A binder for this site on a BadM/Rrf2 family transcriptional regulator from Bacteroidia had to deal with mixed chemistry. Valine and phenylalanine side chains lay among lysines, a histidine, a glutamine and exposed backbone. Covering a nonpolar group releases water and is generally favorable, whereas covering a polar one has a cost unless it gains a new partner. The starting design, a 93-residue minibinder, met this surface with two helices.

Target sequence: MHQVLITFVESKKSTTLFTKETEYALRSLVYIQAQNLNGRKPGVVEISREIESPQFFTAKILHRLVKMGFVDSMKGKNGGFYFDPDKPDLPLKDFITAIEGEKLFSGCGFGLKQCDEDNPCPLHDHYAPIRHALNELTTNQTIQSLAKKAMHGDAIIGLI

Starting binder sequence: NPSEEEEQEELDEMLDLFIEIDDLFEEIRDRLDAEPDEEAERILEEFKRERAERMREYQAVVERNDARERRALIRSLAELKSRVRRLLRRLSQ

Every structure and every effect on binding described here came from computation, not from experiment. Each mutant was built from the best design so far, called the template, and compared with it.

The first mutant changed binder Tyr58 to Thr, and its affinity was estimated to be far lower than the template's. From the second helix, the tyrosine had hydrogen-bonded to target Gln55. Threonine also carries a hydroxyl, but probably held it too near the backbone to span that gap. The mutant could not be placed reliably on the target, so its contacts were unknown.

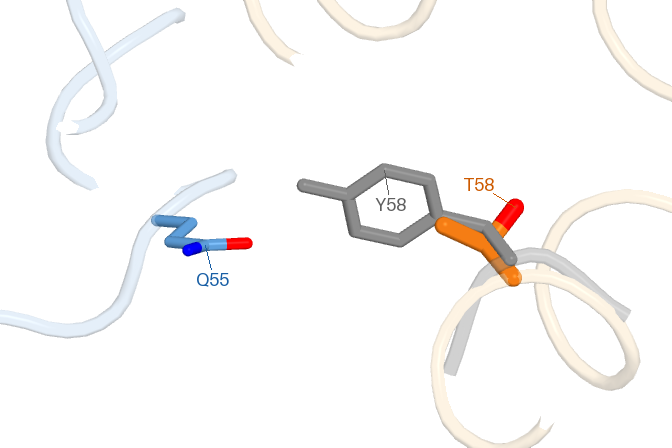
Tyr58 to Thr laid onto the template's pose near target Gln55, with the old side chain in gray, the new one in orange and the target residue in blue. Here and below, any dashes link polar atoms that lie close in one sampled model; the text goes by what most predictions agree on, which may be fewer bonds.

The binder bearing Leu15 to Thr was predicted to hold the target far less well than the template did. Leu15, on the first helix, had rested against target Val44 and Phe56, and no dependable binding arrangement emerged without it. A shorter, partly polar side chain was presumably a poor cover for those nonpolar groups.

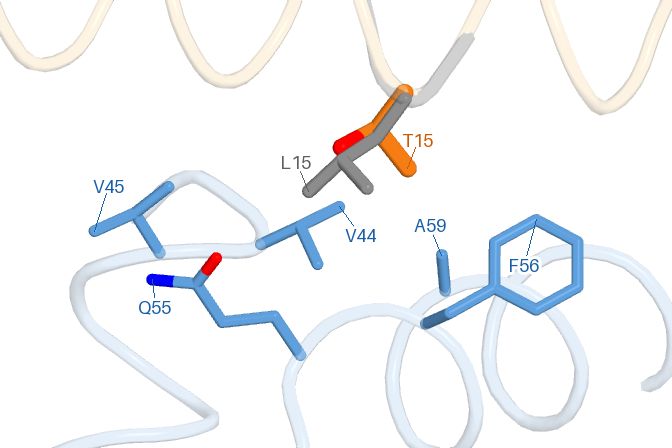
Leu15 to Thr laid onto the template's pose, with target Val44, Val45, Gln55, Phe56 and Ala59.

With Glu9 to Arg, Arg51 to Gln and Tyr58 to Val made together, predicted binding went down sharply. Binder Glu9, on the first helix, had only grazed target Lys77, as binder Arg51, on the second, had grazed target Phe56. The mutant's placement was uncertain. Valine could not have kept the hydrogen bond to target Gln55, which made it a reasonable suspect, but a combined edit could not settle the blame.

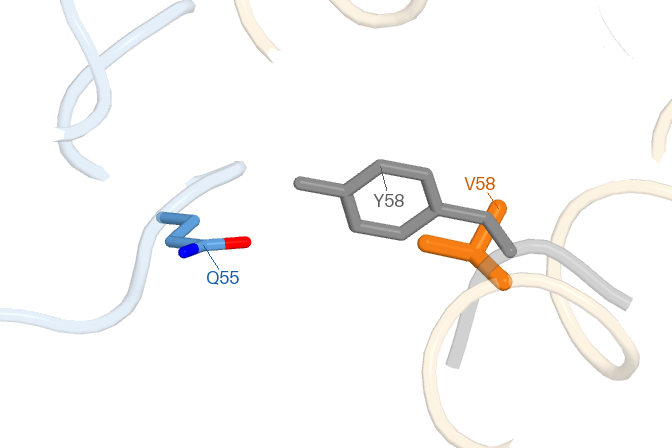
Tyr58 to Val laid onto the template's pose, with target Gln55.

When Arg51 to Met was introduced alone, modelled binding was weakened. Methionine found no lasting partner in place of the arginine's glancing contact with target Phe56. The effects reached the first helix too: binder Leu11 left target Val45, and binder Asp12 lost its contact with target Gly43 and its hydrogen bond to the Val44 backbone. Position 51 may therefore have influenced how this template sat on the site.

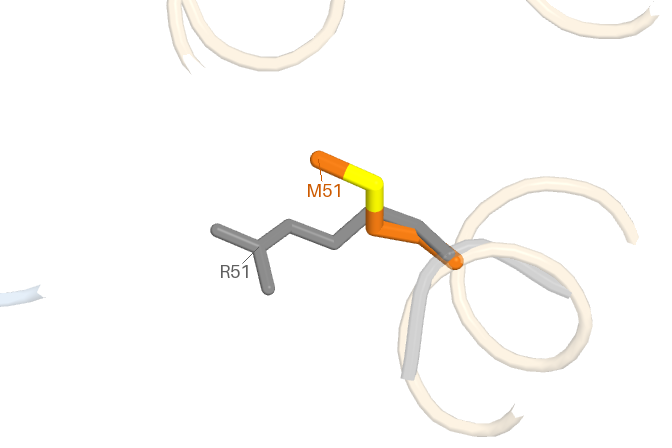
Arg51 to Met, with the template laid onto the mutant's pose and no target residue near enough to be drawn.

Arg51 to Ala likely disfavored complex formation, according to the calculation. Alanine made no stable contact with the target, the binder shifted, and its Leu11 and Asp12 lost the same interactions as in the methionine mutant. A new salt bridge between binder Glu26 and target Lys60 apparently did not repay those losses.

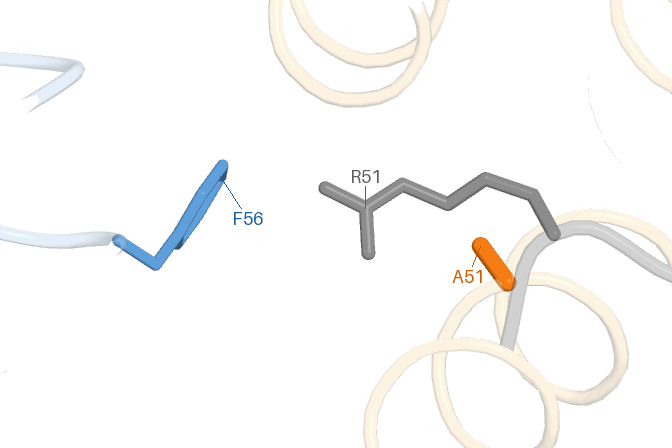
Arg51 to Ala, with target Phe56.

The affinity of the Glu20 to Gln mutant was estimated to be higher than the template's. This first-helix glutamate had formed a salt bridge with target Lys75, whereas glutamine had no persistent partner, so the contacts did not explain the gain. One possibility was that binder Asp16, which also paired with Lys75, made a second nearby acid more burden than help. Gln20 was carried forward in the new template.

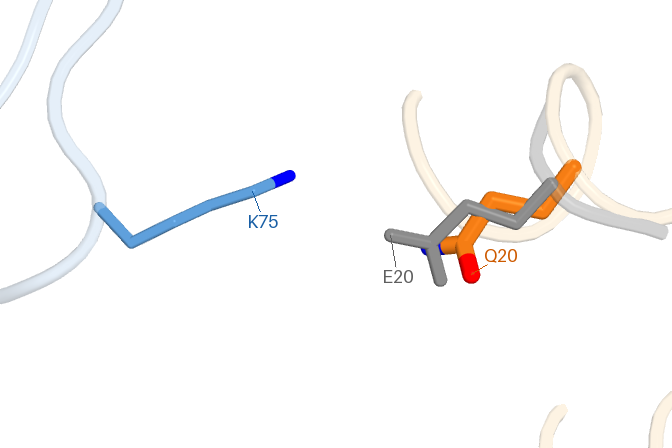
Glu20 to Gln, with target Lys75.

The binder carrying Asp23 to Leu was expected to stick far less well than this template. On the first helix, Asp23 had both touched target His63 and hydrogen-bonded to it. Leucine still lay against the histidine but could not form the bond, and binder Arg51 lost its contact with target Phe56. With target Lys67 also nearby, this spot seemed to suit a negatively charged hydrogen-bond acceptor better than plain hydrocarbon.

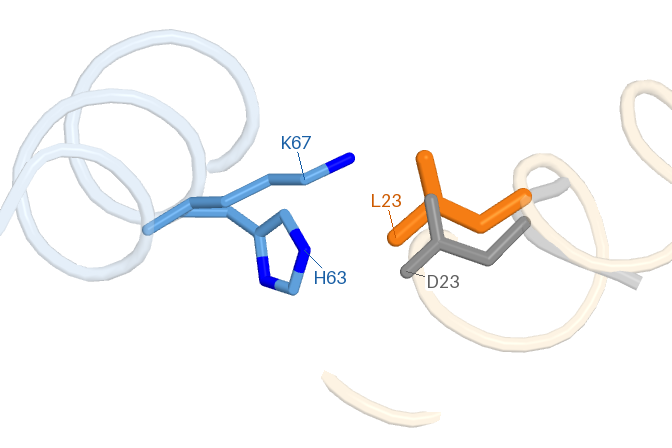
Asp23 to Leu, with target His63 and Lys67.

The next mutant combined Asp22 to Ile, Arg51 to Tyr and Val62 to Leu, and computed binding fell steeply. In the template, first-helix Asp22 had skimmed target Phe56 and Lys60, while second-helix Arg51 lay against Phe56 and Val62 just reached target Gln55. No trustworthy complex was obtained. The more hydrophobic side chains may have fitted the rim of the site poorly, but their separate effects were unknown.

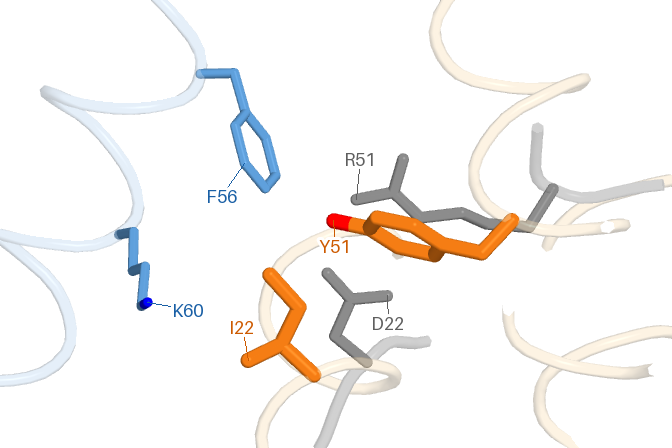
Asp22 to Ile and Arg51 to Tyr, with target Phe56 and Lys60.

Introducing Asp12 to Glu weakened predicted binding. The first-helix aspartate had nestled against target Gly43 and Val44 while hydrogen-bonding to the backbone of Val44 and Val45. Glutamate kept those bonds, but its packing moved from Val44 to Val45, and binder Leu15 also lost touch with Val44. The extra methylene probably displaced the helix a little, showing how an edit can conserve charge and still disturb geometry.

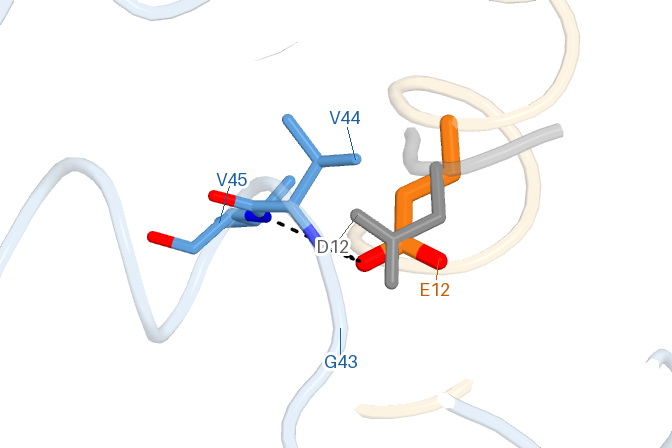
Asp12 to Glu, with target Gly43, Val44 and Val45.

Asp12 to Met was predicted to disfavor complex formation strongly, and the binder's position on the target could no longer be assigned with confidence. Methionine has no carboxylate to accept hydrogen bonds from the backbone of target Val44 and Val45. Read alongside the glutamate mutant, this suggested that position 12 needed both a good acceptor and a short reach.

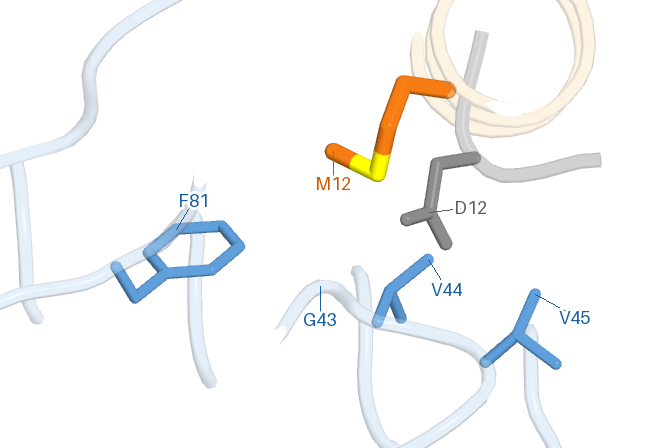
Asp12 to Met, with target Gly43, Val44, Val45 and Phe81.

For Glu9 to Arg on its own, estimated affinity was higher than the template's. Glutamate had lain against Lys77 in a target loop, and arginine only brushed it. The contacts offered no clear reason for the gain, and simple charge pairing would have suggested the opposite result. Arg9 joined Gln20 in the template. The same edit had been part of the third mutant, where its companions had probably masked its value.

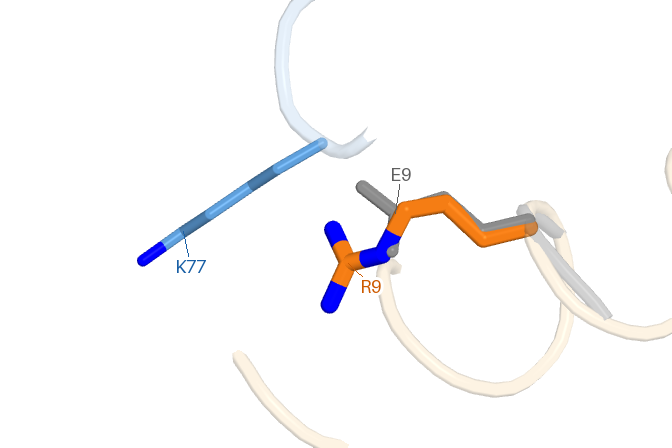
Glu9 to Arg, with target Lys77.

The binder bearing Gln8 to Glu, Asp16 to Met and Met55 to His was modelled as gripping the target better than the template. On the first helix, Glu8 kept the glutamine's contact with target Val45 and added a salt bridge to target Arg49. Position 16 gave up its salt bridge with target Lys75, and the flexible, nonpolar methionine settled among target Val44, Ala59, His63 and Phe81. On the second helix, His55 lay against target Phe56 as methionine had, while binder Tyr58 gained contact with that ring and binder Ile19 lost it.

The new ion pair and the added nonpolar burial were both plausible sources of the gain, although no edit had been tested alone. All three passed into the template.

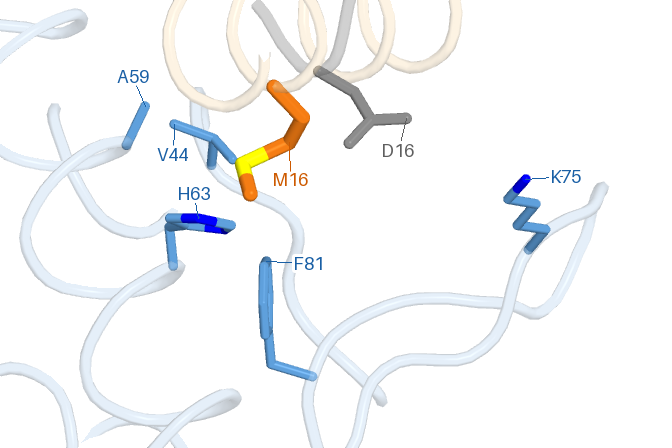
Asp16 to Met, with target Val44, Ala59, His63, Lys75 and Phe81.

With Arg9 to Glu, Asp12 to Glu and Glu27 to Asn, all on the first helix, predicted binding dropped a long way. Arg9 had by now come to rest against target Lys77, whereas Glu9 only skirted target Gly76 and Lys77. Glu12 kept the hydrogen bond to the target backbone at Val44 but not at Val45, and Asn27 lost the glutamate's faint contact with target Lys67. Binder Leu15 and Met16 both left target Val44, and Met16 also left target Ala59. Glutamate had already fared worse at positions 9 and 12 separately, so those penalties may have added up; the part played by Asn27 was unresolved.

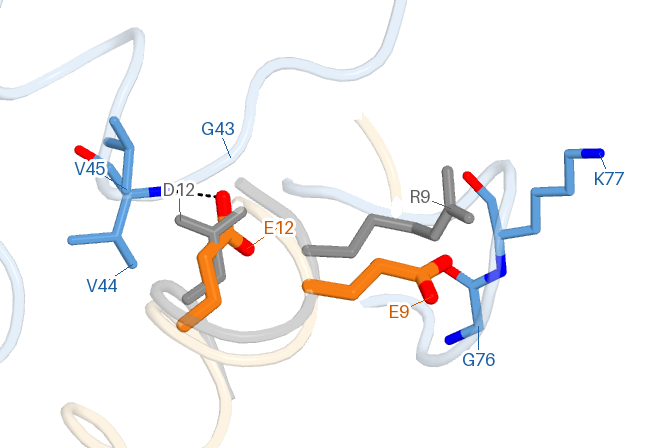
Asp12 to Glu and Arg9 to Glu, with target Gly43, Val44, Val45, Gly76 and Lys77.

When Ala52 to His was introduced, computed binding was essentially unchanged. Neither side chain at this second-helix position engaged the target consistently, so the larger ring presumably had little to gain or disturb. The template kept Ala52.

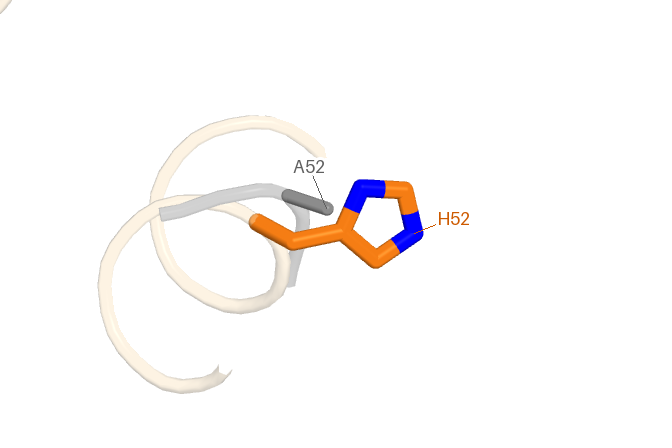
Ala52 to His, with no target residue near enough to be drawn.

Arg51 to Phe likely left complex formation about the same in the model, and the arginine was retained. Its light touch on target Phe56 disappeared, and phenylalanine formed no lasting contact of its own. Methionine and alanine had both been unfavorable here, a difference the contacts at this position did not explain. The ring may have been a better substitute, or the intervening edits may have made the template less dependent on Arg51.

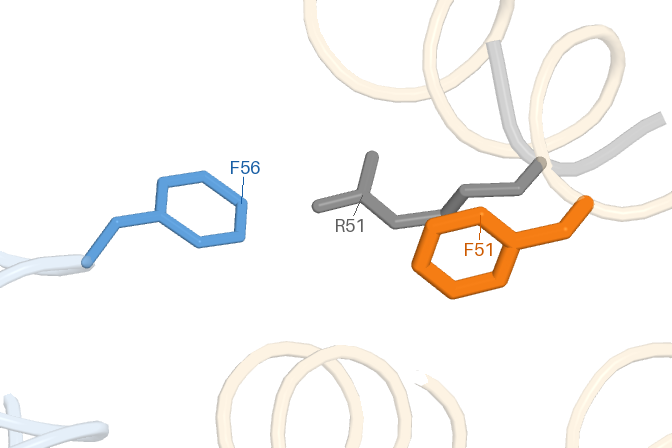
Arg51 to Phe, with target Phe56.

The Met16 to Asn mutant's affinity was estimated to be far below the template's. Methionine had reached target Val44, Ala59 and His63 in the helices and Phe81 on a strand, and the shorter, polar asparagine held on to none of them. This single edit supported the inference that filling that largely nonpolar hollow was important to the template.

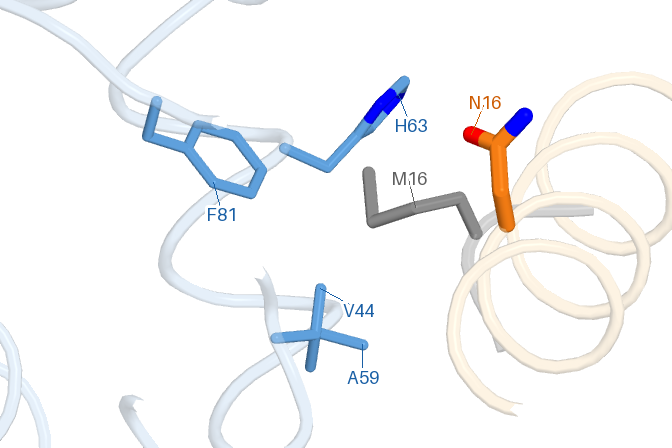
Met16 to Asn, with target Val44, Ala59, His63 and Phe81.

The binder carrying Glu8 to Gln, Asp12 to Val and Met16 to Pro was predicted to hold the target much more weakly than the template, and it found no convincing placement. The edits removed the charge that paired with target Arg49, the carboxylate that bonded to the target backbone, and the side chain that reached target Phe81. Proline might also have distorted the first helix. Any of these could have contributed, and none of the edits was kept.

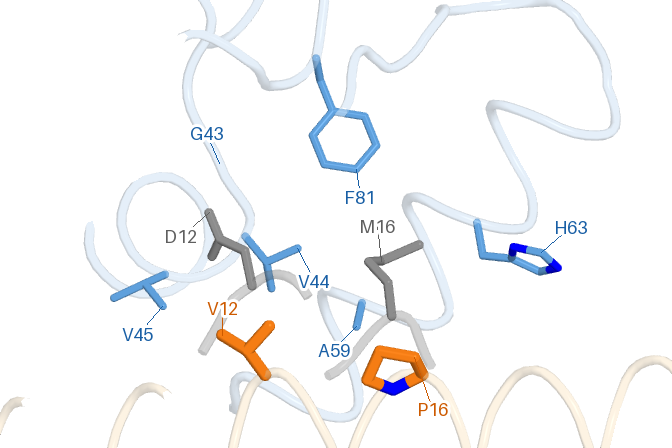
Met16 to Pro and Asp12 to Val, with target Gly43, Val44, Val45, Ala59, His63 and Phe81.

The best design overall was thus the twelfth mutant, which differed from the start by Gln8 to Glu, Glu9 to Arg, Asp16 to Met, Glu20 to Gln and Met55 to His. Its predicted binding was far better than that of the starting design, and its interface was modelled with confidence.

Final binder sequence: NPSEEEEERELDEMLMLFIQIDDLFEEIRDRLDAEPDEEAERILEEFKRERAERHREYQAVVERNDARERRALIRSLAELKSRVRRLLRRLSQ

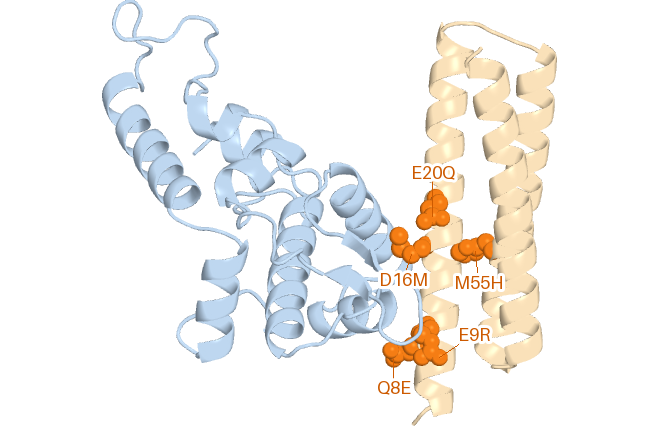
The whole final complex, with the target in pale blue, the binder in pale orange and the side chains that differ from the start as orange spheres.

Taken together, the predictions favored a first helix with a nonpolar center. Binder Leu15 covered target Val44, Gln55 and Phe56, and a long hydrophobic side chain, Met16, reached toward target Phe81. Binder Leu11, Phe18 and Ile19 extended this surface, though they were never edited. Well-placed acids flanked it: a short Asp12 for the backbone of target Val44 and Val45, Asp23 for target His63 and Lys67, and, on less direct evidence, Glu8 for target Arg49. On the second helix, the favored design used the long reach of Tyr58 to hydrogen-bond to target Gln55, with both Tyr58 and His55 lying against target Phe56.

The predictions also preferred Arg at binder position 9 and Gln at 20 over glutamate, so a nearby target lysine was not reason enough to supply an acid. They argued against short polar residues at 15 and 16, a small residue at 58, a longer or nonpolar side chain at 12, and leucine at 23. Even peripheral position 51 called for care, tolerating Phe in a later template but not Met or Ala in the first.